An arginine on a loop marks this site on the N-acetyltransferase GCN5, beside a helix that mixes small and hydrophobic side chains with charged ones. Our binder is a nanobody, and each chain is numbered sequentially, not by an antibody scheme. All structures and binding effects here come from computation rather than measurement.

Target: MSLPIRTARVEDAAAIHAIYAPSITHGVATFETELPGVDAMAGRILARLQHYPWLVWEEAGDVLAYAYAGRFRERAAYDWIAETSIYVRDDAQRRGIARRLYGVLLDVMREQGLTQAVGVITLPGTVSVAMHEAMGFTPAGVWRQSGYKLGQWWDVGVWQKELQPAANPPRPVTPFPRLAPAQRQTPLDHGDDALG

Starting nanobody: QVQLQESGGGLVQPGGSLRLSCAASGFNLKDDVMSWVRQAPGEGREWVSGIVIDSDFTDYADSVKGRFTIARDNVKNTLYLLMDSLKSDDTAVYYCAKYTVKLDGGDEDEKPSWGQGTQVTVSS

Structure prediction before any mutation:
């Protein structure tokens, strides 16, 4: 049975916005403090899809979660590492969605030729830390008291996963639109594994 | 400073066509997106179509796919929306918008730039 995962479309902007909004107003999973408009979210989806995967988990027309990759740093020397993000709608948590969606995202990133993935987690972030470590990420550093939100300072941790060995010299990363359709969903995204 | 000016709206019968123009200045960042966004009376803003500046990749809302075409002229810095097979549901003020989207992880985007809008009315 295939997982209910697909590439995001600009029509998903409203649903993605609704999933994201609580993190702006009531949480610290993002340090963004001003909620973008739905039209701005559409722009983010469109622009990021030119380079990186943006995936959604959809059941019966409802988007329950999304995950995407983004540029780690602007300089081209960093082209083979990318930052990942994942958000699950509050009422859809604890169903194994995050691990499965993130697993497919990492598989697509691997098909692109990316070699490293980085998750940035506001601490203590116990659930997110546990999920990342279960996915094979390991701690790569802590930025102490580096973000201010909701009236306090927060530590920010970095978790890193090697996606695949890097060639020397490395081959250019394949932008997401240049992947074949099969590469945008790997065979492993059909498996019932212990990730979930 | 980005400035956007829409034109080309008007009154048209169902099934008709219009071409909207958006003259733009003060842009061309690598990751910019230009979009058409519409707002019908008493409703929120609806994204209609967009183009990623550095790749010319375009996309459309399902409600307009196959009927509307977004295009641009880089020499004139002008964005177009070619609207065919217009329906009464397309009646709205149409805005051109520019988004500077940062692809870096958690960085906030710059605030979008908006035009003043142009009215499209589809009625028999």

That arginine is the target's R71. At the start it forms a salt bridge with binder D31 in CDR1 and touches L103 in CDR3. Binder V33, V52, F57, Y99 and V101 lie along the target's helical stretch from D39 to H51. Each variant is compared with the baseline, the best design so far.

## Positions 30, 55 and 109

What happens when the binder takes K30->R, S55->T and D109->S together?

Prediction: Affinity is expected to stay about the same, and the baseline stands. In CDR3, S109 gives up the aspartate's salt bridge to target R44, and framework R45 loses its bridge to target D39. Binder residue 30 no longer holds a positive charge near target R71, while residue 55 still only grazes target Q50. These bridges may be dispensable, or reduced repulsion may offset their loss.

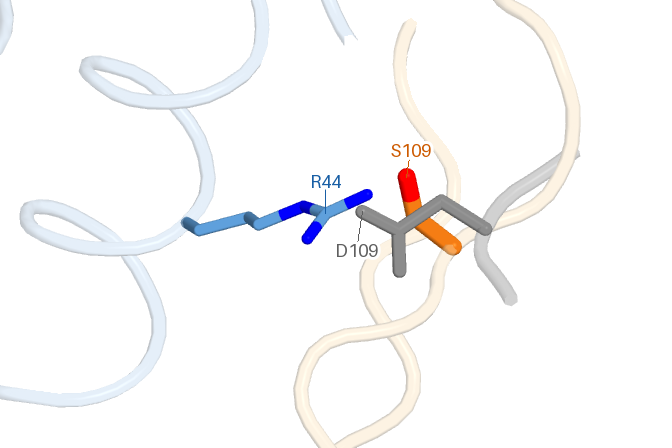
D109->S beside target R44, with the old side chain gray, the new one orange and the target blue. Only one of the repeated predictions is pictured each time, with dashes for its possible hydrogen bonds; some don't hold up in repeat predictions, and the text doesn't count them.

## Position 99

Binder Y99, in CDR3, sits against the acidic target D39. How does Y99->K fare?

Prediction: It is expected to reduce affinity sharply. The tyrosine hydrogen-bonds to D39 and rests against target D39 and A40, whereas the lysine variant cannot be placed reliably. A complementary charge apparently cannot replace the ring and its hydroxyl.

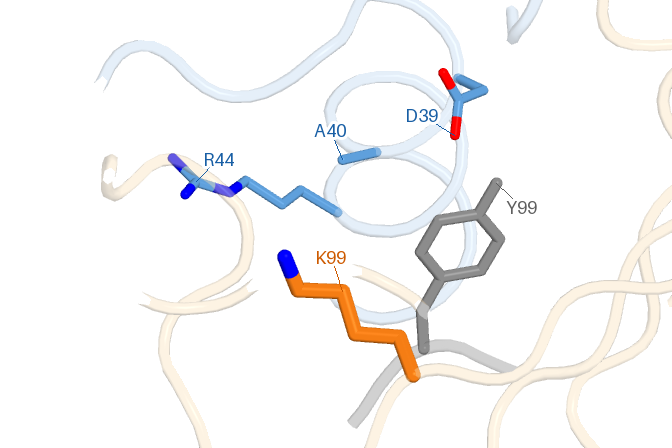
Y99->K, overlaid on the earlier pose, with target D39, A40 and R44.

## Positions 51, 103 and 104

What about I51->W in CDR2, with L103->N and D104->W in CDR3?

Prediction: The modelled interface deteriorates badly. Binder L103 normally nestles among target A47, R48, H51 and R71, while I51 and D104 make only glancing contact. The variant has no dependable binding position. Losing the leucine could be responsible, but so could either bulky tryptophan.

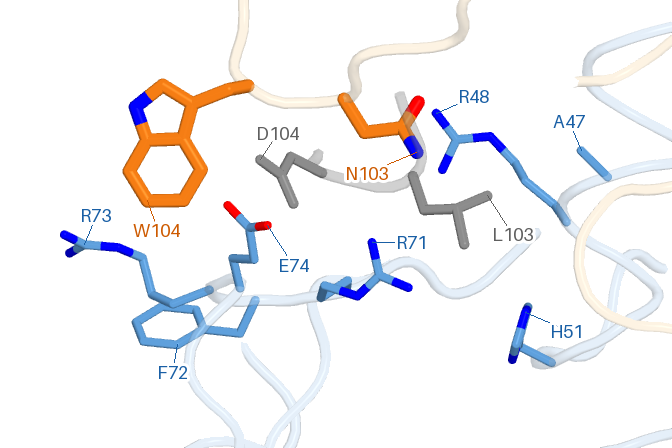
L103->N and D104->W, overlaid on the earlier pose, with target A47, R48, H51 and R71 to E74.

## Positions 55, 106 and 108

Suppose we combine S55->T in CDR2 with G106->S and E108->D in CDR3. What follows?

Prediction: Together they are expected to help, and this variant becomes the baseline. Binder T55 brushes target Q50 just as serine does, and residues 106 and 108 lose their faint contacts with target E83 and E32, respectively. The contacts do not explain the gain.

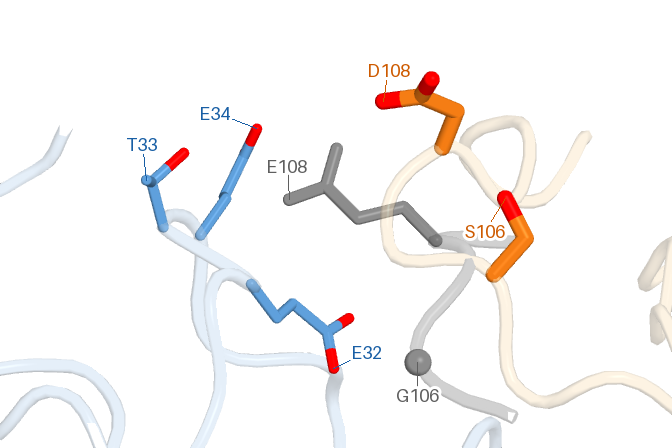
E108->D and G106->S with target E32, T33 and E34.

## Positions 29, 104 and 110

Where do L29->S in CDR1 and D104->G and E110->T in CDR3 take us?

Prediction: The modelled interface improves, and all three carry forward. Binder residue 104 trades packing against target R71 for light contact with R48, G70 and R71. Binder T110 skims target A40 and R44, and residue 29 stays off the interface. Elsewhere, binder L103 gains a backbone hydrogen bond to target R48 and contact with Y52, and framework W47 reaches target D39. Glycine may let the loop settle, though its effect is not isolated.

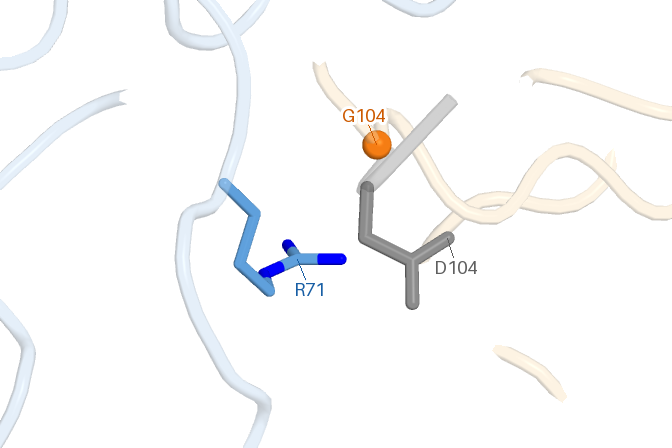
D104->G beside target R71.

## Positions 30, 50 and 104

How does the binder respond to K30->E, G50->L and G104->Q?

Prediction: This combination is expected to hurt greatly. In the baseline, binder K30 has no lasting contact, G50 in CDR2 lies at the edge of target L46, and G104 skirts target R48, G70 and R71. No convincing complex emerges for the variant, perhaps because one or both glycine sites lack room for these side chains.

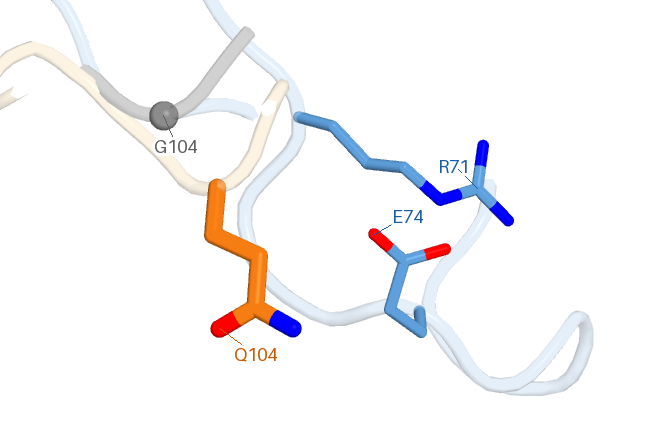
G104->Q with target R71 and E74.

## Charge at 103

With target R48 and R71 nearby, what does the binder substitution L103->D do?

Prediction: It is expected to reduce affinity severely. Leucine lies against target A47, R48, H51, Y52 and R71, and its backbone hydrogen-bonds to both arginines. With aspartate, the binder's placement becomes uncertain. Arginine has a hydrocarbon stem as well as a charged tip, and this pocket seems to call for nonpolar packing.

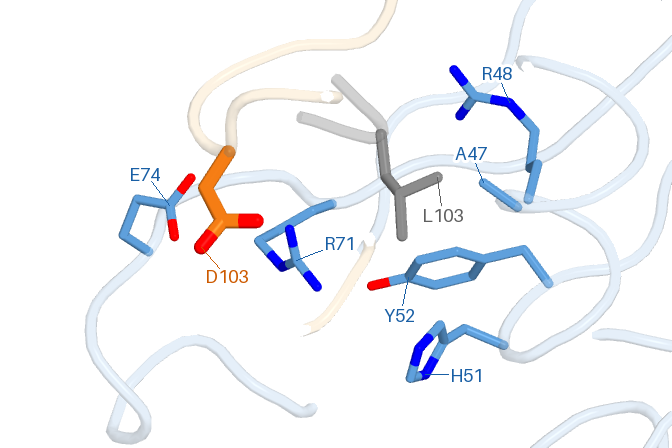
L103->D, overlaid on the earlier pose, with target A47, R48, H51, Y52 and R71.

## Size at 101

V101->I adds a single carbon to CDR3. Does it matter?

Prediction: The substitution is expected to enhance affinity, and it joins the baseline. Isoleucine meets the same target residues as valine, R44 and A47, while binder V33 gains contact with target G43. The larger side chain plausibly fills the space against the helix more snugly.

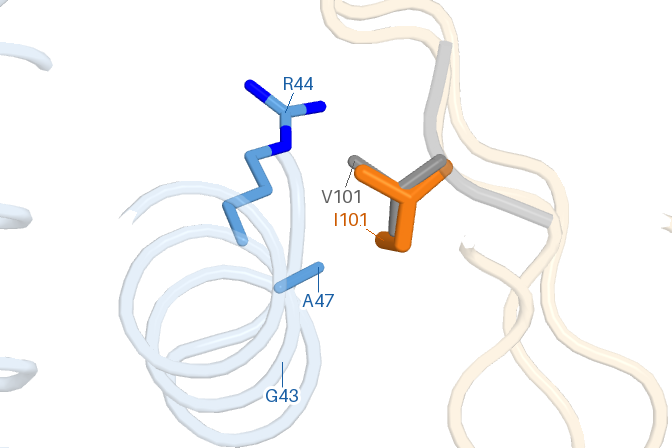
V101->I with target G43, R44 and A47.

## Positions 31, 105 and 106

What would you expect from D31->Y in CDR1, with G105->K and S106->F in CDR3?

Prediction: The modelled interface deteriorates. Binder Y31 leans on target H51 but lacks the aspartate's hydrogen bond to it and its salt bridge to R71. Binder K105 loses glycine's light contacts around target Y68 and E83. Binder F106 abandons serine's hydrogen bonds to target E83 for packing among Y20, M41, R44, R48, W54 and Y68. That new packing seems not to repay the polar losses.

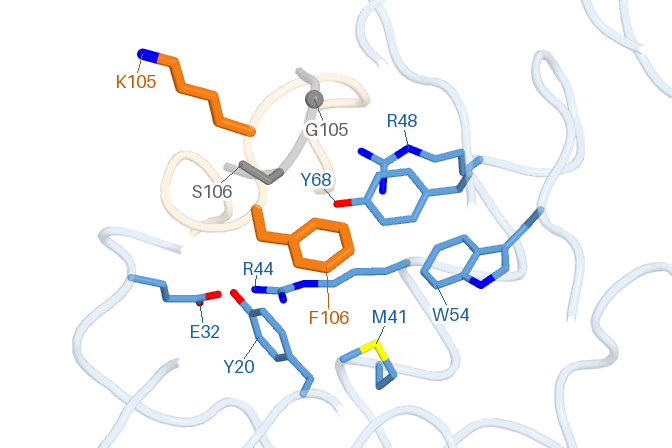
S106->F and G105->K, with the old binder overlaid on the new pose, near target Y20, M41, R44, R48, W54 and Y68.

## Position 30

And if the binder takes K30->R alone?

Prediction: The modelled interface is about as good as before, so lysine stays. The arginine lies against target R71, forms a salt bridge with target E74 and hydrogen-bonds to its backbone. Yet it still puts a positive charge beside R71, which may cancel the benefit.

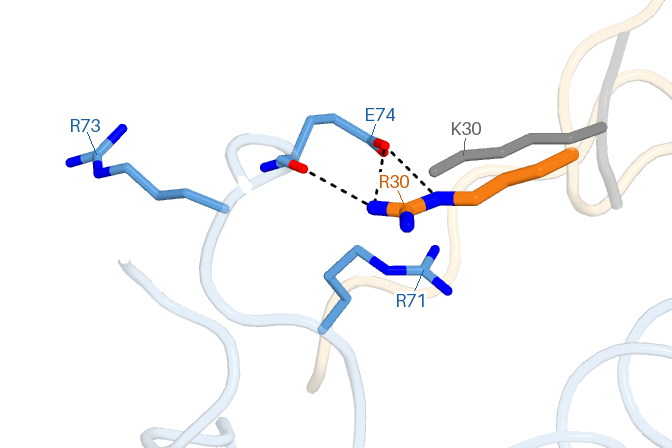
K30->R with target R71, R73 and E74.

## Position 112

What comes of P112->T, near the end of CDR3?

Prediction: It is expected to help, giving a new baseline. Proline has no stable target contact, and threonine only grazes target D39 and A40. The larger changes lie elsewhere: binder D108 gains a salt bridge to target R44, and S106 meets target V120. Against that, binder D107 approaches the like-charged target E83, and I101 and L103 lose packing on target R44 and R71, respectively. Removing proline's backbone constraint may let the loop rearrange.

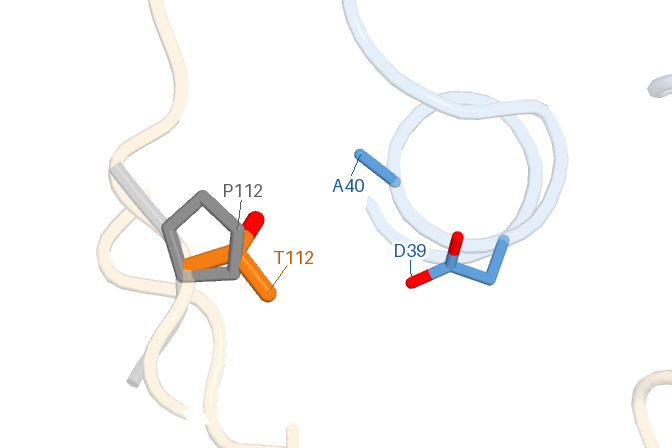
P112->T with target D39 and A40.

## A ring at 103

L103->F exchanges one hydrophobic binder side chain for another. Which way does it go?

Prediction: The modelled interface deteriorates sharply. Phenylalanine still touches target A47 and R48, but loses leucine's contact with H51 and its backbone hydrogen bonds to R48 and R71. Binder D31, I101 and G104 also lose contacts. The ring is probably too large or rigid to fit without shifting the loop.

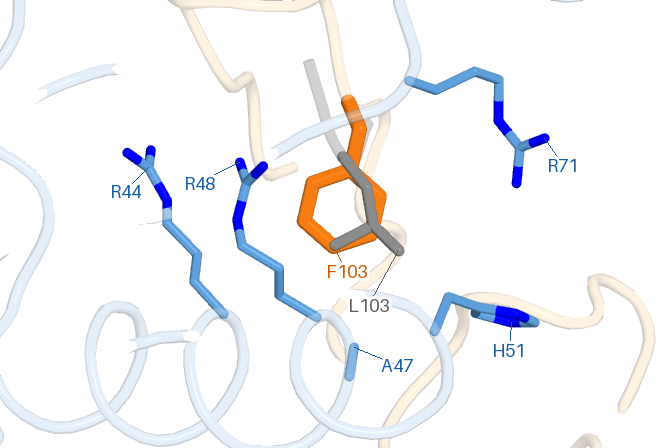
L103->F with target R44, A47, R48, H51 and R71.

## Positions 33, 55 and 112

How do V33->Q, T55->Y and T112->K, one in each CDR, play out?

Prediction: They are expected to reduce affinity greatly. In the baseline, binder V33 rests on target A47, T55 hydrogen-bonds to target Q50, and T112 sits near target D39 and A40. The variant yields no trustworthy arrangement. All three side chains grow, so crowding is plausible, but none can be singled out.

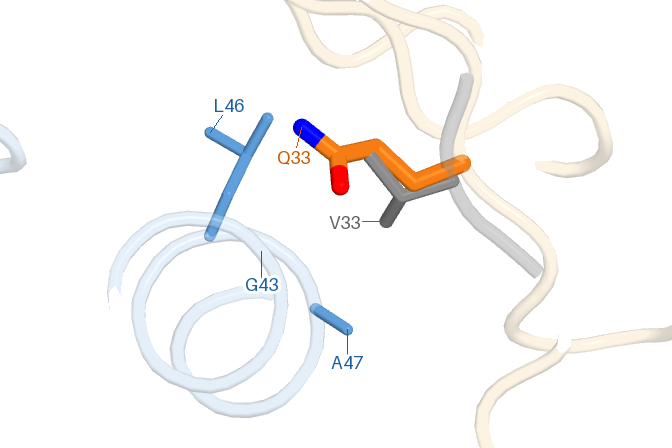
V33->Q with target G43, L46 and A47.

## Positions 29, 30 and 100

Consider S29->N and K30->R in CDR1, plus T100->D in CDR3. What is their effect?

Prediction: The set is expected to hurt. Binder R30 again bridges to target E74, and residues 29 and 100 make no steady contact before or after. However, binder L103 loses its backbone hydrogen bond to target R48, and S106 leaves target V120. Since K30->R alone is neutral in an earlier baseline, the other substitutions may be disturbing the loops indirectly.

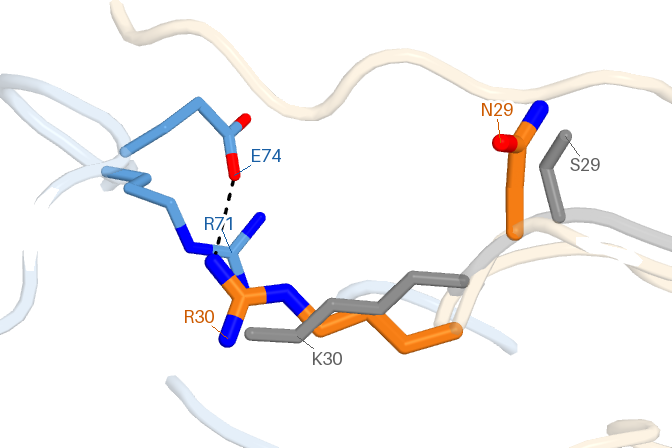
K30->R and S29->N with target R71 and E74.

## Positions 33, 104 and 106

What if the binder carries V33->F, G104->A and S106->H?

Prediction: The modelled interface deteriorates. Binder residue 33 moves from target A47 to G43 and L46, and A104 loses glycine's backbone hydrogen bond to target R48. Binder H106 preserves serine's links to target E83 and V120. Some packing is gained elsewhere, but binder D31, F57 and I101 lose contacts with target H51, L46 and A47, respectively. The added bulk may shift the binder along the helix.

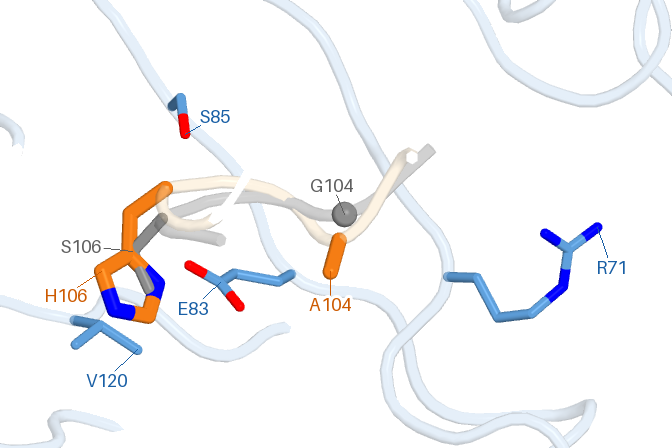
S106->H and G104->A with target R71, E83, S85 and V120.

## Position 31

D31->Q keeps this CDR1 residue polar but removes its charge. What results?

Prediction: This substitution is expected to reduce affinity. Aspartate's hydrogen bond to target H51 and salt bridge to R71 give way to a faint touch on A47. Binder L103 also loses its backbone hydrogen bond to target R48. A short acidic side chain appears well matched to this histidine and arginine.

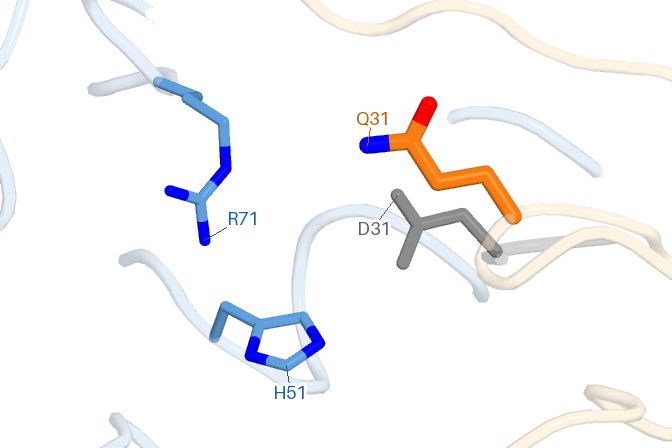
D31->Q with target H51 and R71.

## Branching at 103

How does moving a methyl branch, through L103->I, affect the binder?

Prediction: Little change in affinity is expected, and leucine is retained. Isoleucine keeps the packing on target A47, R48 and H51 and the backbone pairing with R71, and adds packing on Y52 and R71. Its backbone bond to R48 goes, as does that of binder G105 to target Y68. The pocket seems to accept either aliphatic shape at this size.

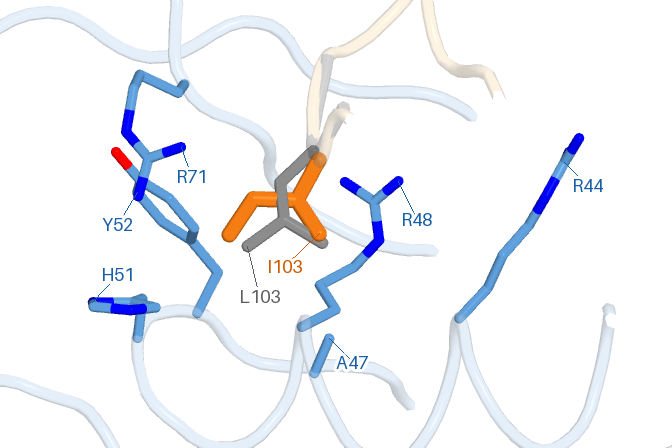
L103->I with target A47, R48, H51, Y52 and R71.

## Charge at 101

The binder substitution I101->E puts an acid near target R44. What is your guess?

Prediction: It is expected to hurt, so isoleucine stays. Glutamate lies against R44 and hydrogen-bonds to its backbone, but forms no salt bridge and gives up the packing on target G43 and A47. Those small residues likely offer a surface better suited to hydrocarbon.

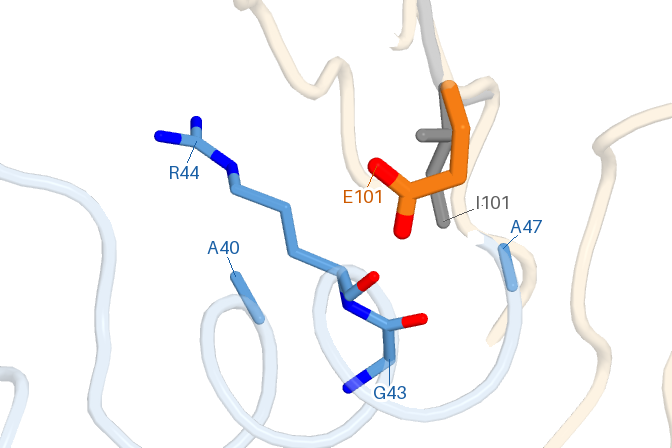
I101->E with target A40, G43, R44 and A47.

## What this target wants

The best design is the baseline established by P112->T, which also carries L29->S, S55->T, V101->I, D104->G, G106->S, E108->D and E110->T. Its interface is modelled with confidence and is predicted to be far better than the starting one.

Final nanobody: QVQLQESGGGLVQPGGSLRLSCAASGFNSKDDVMSWVRQAPGEGREWVSGIVIDTDFTDYADSVKGRFTIARDNVKNTLYLLMDSLKSDDTAVYYCAKYTIKLGGSDDDTKTSWGQGTQVTVSS

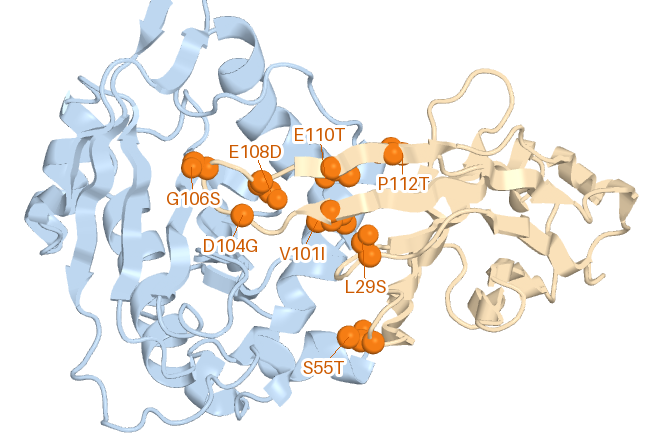
The whole final complex, with the target pale blue, the binder pale orange and side chains that differ from the start as orange spheres.

The predictions favor a CDR3 that packs closely along the target helix, with tyrosine at binder position 99 against target D39 and A40, isoleucine at 101 over G43 and A47, and leucine or isoleucine at 103 among A47, R48 and H51. At target R71 they favor backbone pairing with binder residue 103 and a salt bridge from an aspartate at binder position 31.

Around this core they favor threonine over proline at binder position 112. Binder V33, T55, G104, S106, D108 and T110 all contact the target in the best model, though no variant isolates their contributions. The same goes for the hydrophobic packing of binder W47, V52, F57 and W114.

The predictions argue against lysine at 99, glutamate at 101 or aspartate at 103, even with an opposite charge nearby on the target. They also disfavor phenylalanine at 103, removal of the acid at 31, and the combinations that enlarge binder residue 33 or 104. For all its charged residues, this site is predicted to prefer well-fitted, uncharged side chains at its center, with salt bridges and hydrogen bonds around them.